A nanobody against a mycobacterial receiver domain

The starting design is a 124-residue nanobody that rests its CDR2 and CDR3 loops against a strand, a helix and nearby loops of its target, the cyclic-phosphate processing Receiver domain-containing protein from Mycobacteriales. Every structure and outcome here is a computational prediction, and none comes from an assay.

Target sequence: MAPDVVGNRLKFSGRSAPVPVLSPPMKLFVDDLRDPPDTTWTVVRTSAEALEILRSGVLVTDLSLDHDLGGDDTSRPVVLYLAEYGGWPAIVRVHSANPVGIEWLTGMVERYGPGVSR

Starting nanobody: QVQLVESGGGLVQPGGSLRLSCAASGFTISSYDLAWFRQAPGKEREGVSWLLWNGNFTTYVDSVKDRFTISRHNANNTVYLQMNMLKPEDTAIYYCAATKTNIIRLSADKYDYWGQGTQVTVSS

Numbering runs sequentially along each chain, without an antibody scheme. The nanobody's CDR3 pairs backbone to backbone with the target's strand at Val43, while CDR2 reaches from the target's loop at Ser23 and Pro24 across to the helix bearing Glu52 and Ile53. Each round makes one mutation in the nanobody and compares it with the parent, the best design so far.

We begin with Asn54Ala in CDR2, where the asparagine hydrogen-bonds to the target's Thr42 and the backbone of Thr40. The variant is predicted to bind more tightly and becomes the parent. Alanine lies against the target's Met26, and the pose shifts: the nanobody's Trp53 and Asn102 gain hydrogen bonds, while Ile103 and Ile104 lose contacts with the target's Val43. A small nonpolar group may let the loops settle more comfortably.

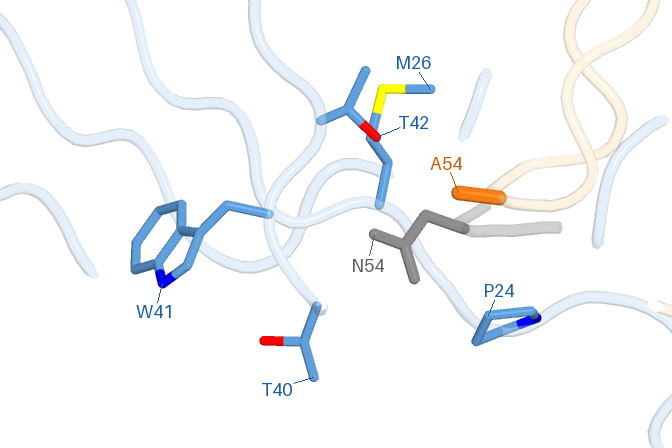
Asn54Ala near the target's Met26, Thr40 and Thr42, with the old side chain gray, the new one orange and target residues blue. Only one of the repeated predictions is pictured each time, with dashes for its possible hydrogen bonds; a bond that most other predictions lack is treated as absent in the text.

Next door, Gly55Gln replaces a glycine whose backbone hydrogen-bonds to that of the target's Pro24. The result is a large predicted loss, with no reliable pose. Glycine may allow a close approach or a backbone bend that a side chain hinders.

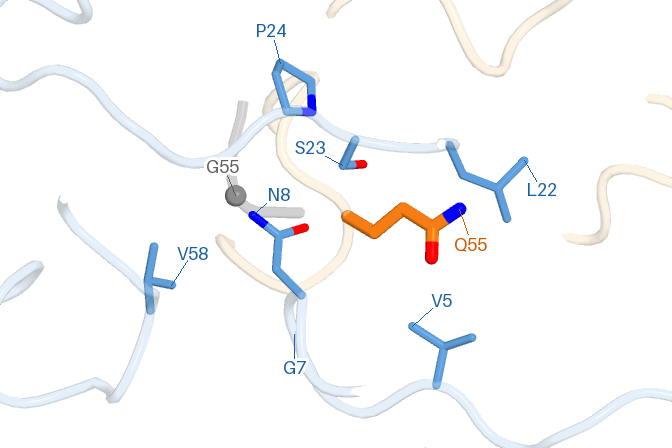
Gly55Gln laid onto the parent's pose, near the target's Ser23, Pro24 and Val58.

Asn102Phe alters a CDR3 residue that hydrogen-bonds along the target from Thr39 to Val43. It ranks far worse, and the model cannot place the nanobody with confidence. A bulky ring without polar groups is probably a poor substitute in that network.

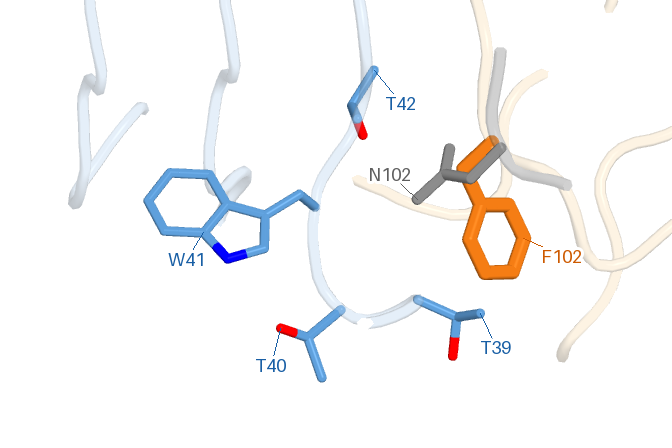
Asn102Phe beside the target's Thr39, Thr40, Trp41 and Thr42.

Ala54Met lengthens the side chain that touches the target's Met26. The calculation disfavors it, so alanine stays. Methionine lies against the target's Thr40 instead, and the nanobody's Asn102 loses its bonds to Thr40 and Thr42. Since alanine outranks both asparagine and methionine, space here seems limited.

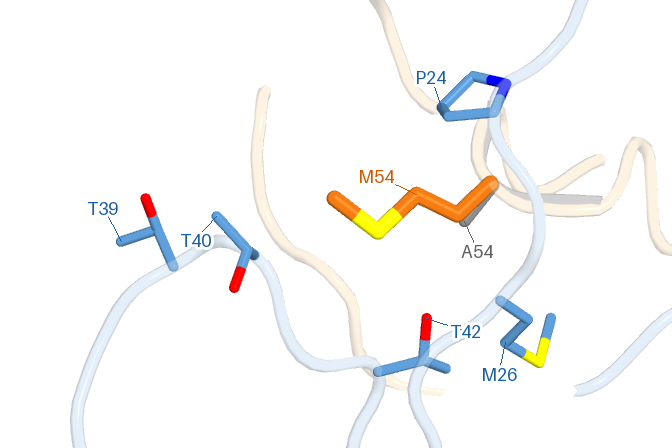
Ala54Met among the target's Met26, Thr40 and Thr42.

In CDR1, Asp33Asn changes a residue with no lasting target contact. This is a predicted gain, and it is carried forward. Asparagine makes no steady contact either, but the nanobody's Ile103 and Ile104 recover their contacts with the target's Val43, while Asn102 lets go of Thr40 and Trp41. The effect looks indirect, perhaps through the removal of a negative charge near the binding loops.

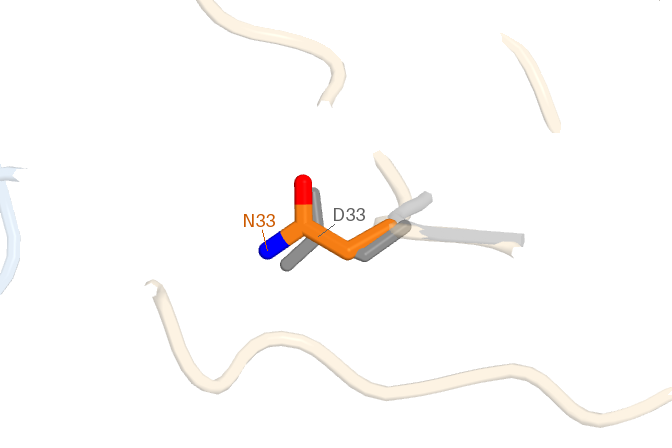
Asp33Asn, with no target residue close enough to be drawn.

Ile104Leu concerns a CDR3 residue that pairs with the backbone of the target's Val43 and nestles against Val44, Glu49 and Ile53. Leucine ranks better and joins the parent. The contacts are unchanged and do not explain the gain, though moving the side chain's branch may ease the fit between strand and helix.

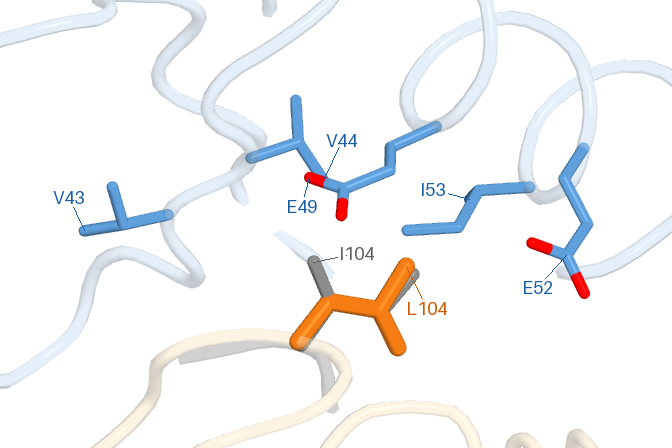
Ile104Leu by the target's Val43, Val44, Glu49 and Ile53.

Leu104Phe puts a ring among those same target residues. The ranking is about level, and leucine is retained. Phenylalanine keeps the contacts and adds the target's Glu52, while the nanobody's Phe57 now touches Met26. The site apparently accepts a larger hydrophobic group without rewarding it.

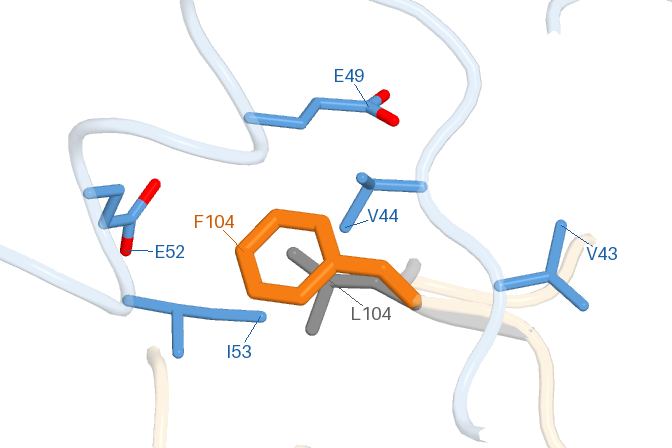
Leu104Phe by the target's Val44, Glu49, Glu52 and Ile53.

Back in CDR2, Leu52Phe replaces a leucine that only grazes the target's Met26 and Thr42. Predicted binding hardly changes, and the parent stands. The ring finds no steady partner, although the nanobody's Phe57 again reaches Met26. This position seems to contribute little directly.

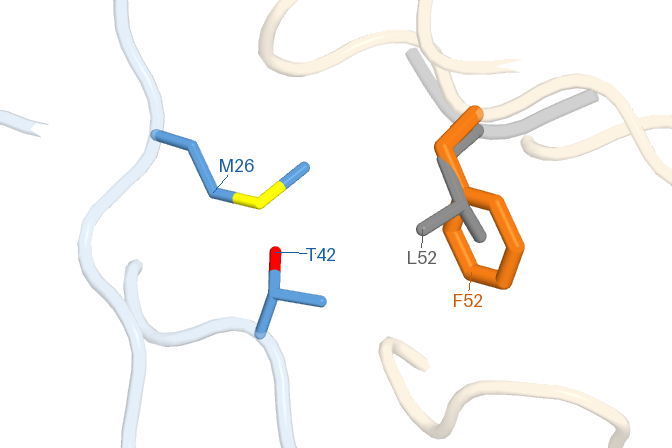
Leu52Phe near the target's Met26 and Thr42.

Phe57Met changes the CDR2 ring that lies across the target's Glu52, Ile53, Ser56 and Val58. By the model, this variant is far less likely to bind, and it is set aside. No dependable pose emerges. Methionine is hydrophobic too, so the patch may need the breadth and rigidity of a ring.

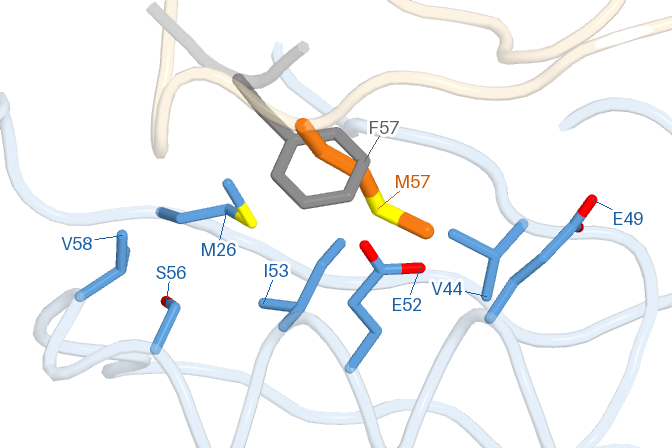
Phe57Met facing the target's Glu52, Ile53, Ser56 and Val58.

Asn102Gln adds one carbon to a residue that, in the current parent, bonds to the backbones of the target's Thr39 and Val43. Binding is predicted to be weaker, so asparagine remains. Both bonds survive, leaving no obvious cause, though the longer, more flexible chain may cost more to hold in place.

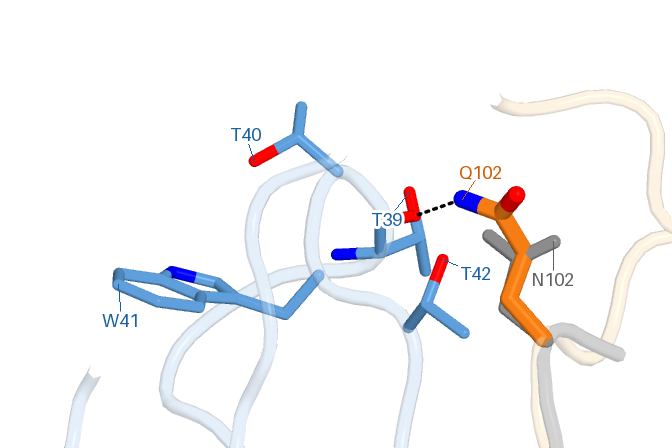
Asn102Gln alongside the target's Thr39 to Thr42.

Asn102Trp starts from the same bonds to Thr39 and Val43. The calculation strongly disfavors it. Yet tryptophan keeps both and packs against Thr39, and the nanobody's framework Arg72 gains a bond to the target's Ser23. The contacts do not account for the loss, but all three replacements are larger than asparagine, which suggests a size limit.

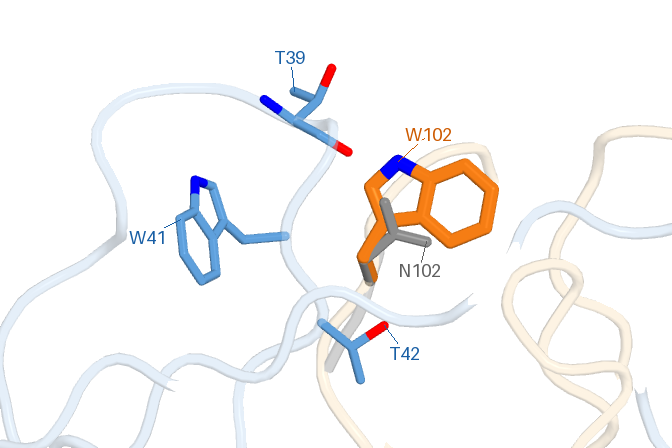
Asn102Trp alongside the target's Thr39, Trp41 and Thr42.

Arg105Ala shortens the CDR3 residue that forms a salt bridge with the target's Glu52. The variant ranks far below the parent. Alanine has no steady contact, and the nanobody's Thr59 packing against Glu52 does not compensate. The positive charge is probably valuable beside this acidic helix face.

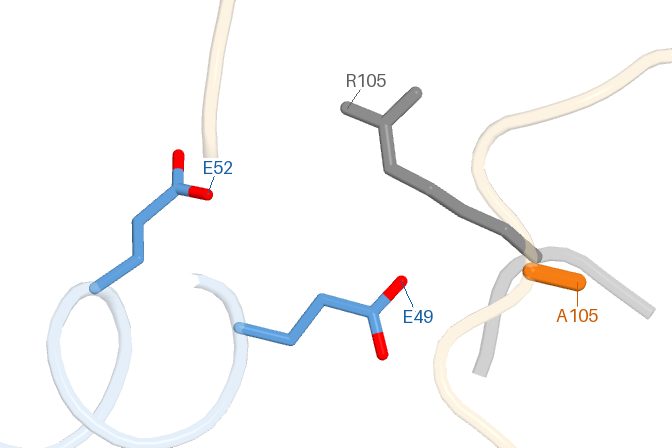
Arg105Ala opposite the target's Glu49 and Glu52.

Leu104Asn puts a polar group of similar size where leucine meets the target's Val44, Glu49 and Ile53. It is predicted to bind much more weakly and is dropped. The backbone bond to Val43 persists, but the packing disappears. The nanobody's Thr59 also loses its bond to the target's Glu52, although Arg105 gains a salt bridge to Glu49. Hydrophobic filling seems to be what this site needs.

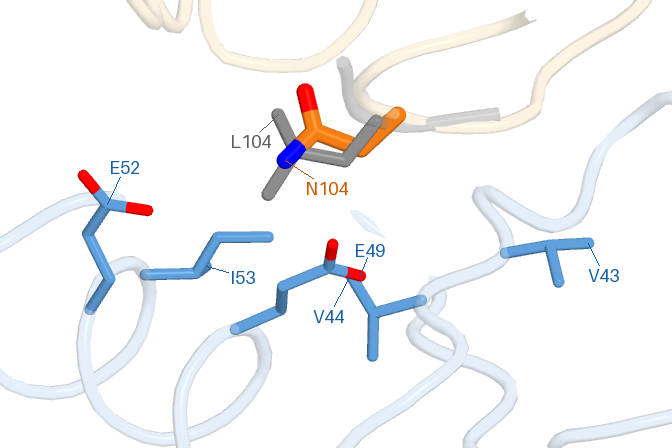
Leu104Asn by the target's Val43, Val44, Glu49 and Ile53.

Gly55Phe returns to the glycine paired with the backbone of the target's Pro24. It ranks worse, and glycine is kept. The ring touches the target's Pro24, Met26 and Val58, but the backbone bond goes and the pose shifts, costing the nanobody's Trp53 and Ala54 their contacts. As with glutamine, a side chain appears to disturb the seating of CDR2.

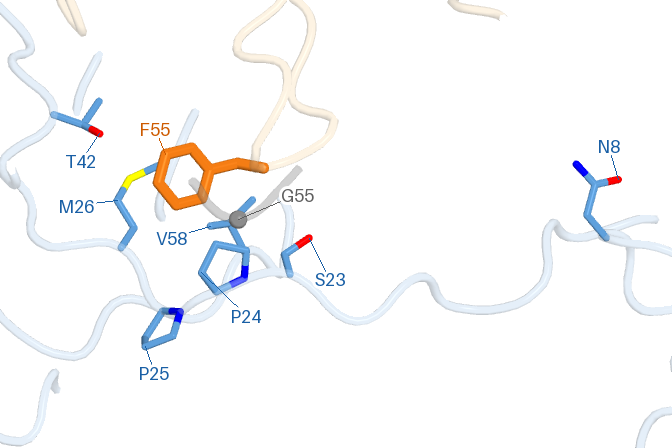
Gly55Phe near the target's Pro24, Met26 and Val58.

Phe57Arg brings a positive charge to the spot where the ring covers the target's Glu52, Ile53, Ser56 and Val58. The predicted loss is large, and no convincing pose is found. Despite the nearby glutamate, a charged group likely suits the nonpolar Ile53 and Val58 poorly.

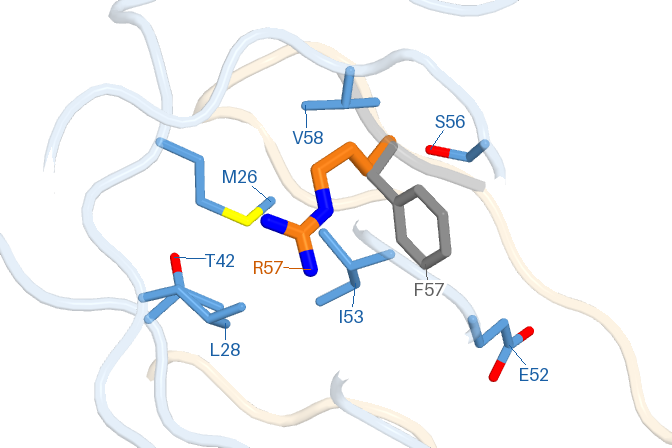
Phe57Arg laid onto the parent's pose, near the target's Glu52, Ile53, Ser56 and Val58.

Phe57Leu offers that same patch a compact hydrophobic group in place of the ring. It too ranks far worse. Leucine reaches the target's Ile53 and Val58 but misses Glu52 and Ser56, and the nanobody's Thr59 loses its bond to Glu52. Hydrophobicity alone appears insufficient here.

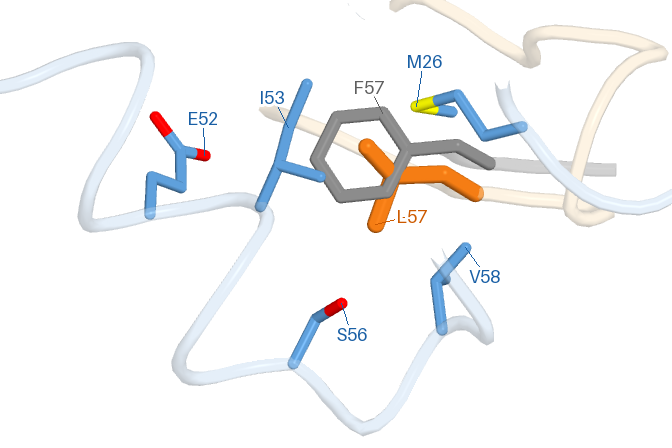
Phe57Leu facing the target's Glu52, Ile53, Ser56 and Val58.

The best design overall carries Asp33Asn, Asn54Ala and Ile104Leu. It ranks far better than the start, and its interface is predicted with confidence.

Final nanobody: QVQLVESGGGLVQPGGSLRLSCAASGFTISSYNLAWFRQAPGKEREGVSWLLWAGNFTTYVDSVKDRFTISRHNANNTVYLQMNMLKPEDTAIYYCAATKTNILRLSADKYDYWGQGTQVTVSS

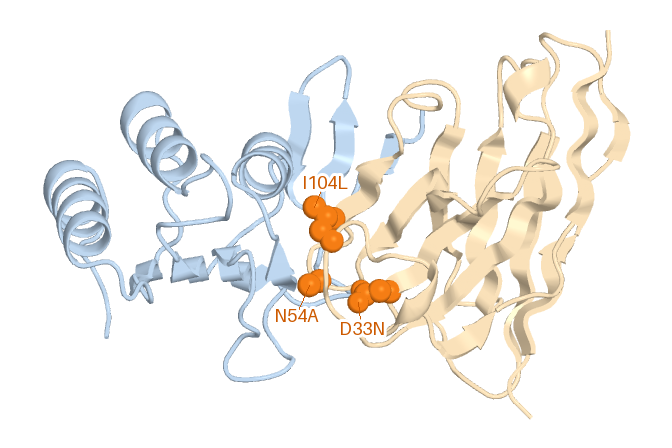
The final complex, with the target pale blue, the nanobody pale orange and the side chains that differ from the start as orange spheres.

So what does this target want? The predictions favor a CDR3 that pairs with the target's strand at Val43, with a compact asparagine at nanobody position 102, a hydrophobic residue at 104 and arginine at 105. Leucine and phenylalanine serve about equally at 104, against the target's Val44 and Ile53, while the arginine meets its Glu52. In CDR2 they favor alanine at 54 against the target's Met26, glycine at 55 against Pro24, and phenylalanine at 57 spanning the helix and Val58. Away from the contacts, asparagine is preferred to aspartate at nanobody position 33.

The calculations argue against added bulk at 54, 55 and 102, a polar residue at 104, and giving up the ring at 57 or the salt bridge at 105. Extra contacts alone are no guide, since the predictions seem to reward side chains that fit while leaving their neighbors well seated.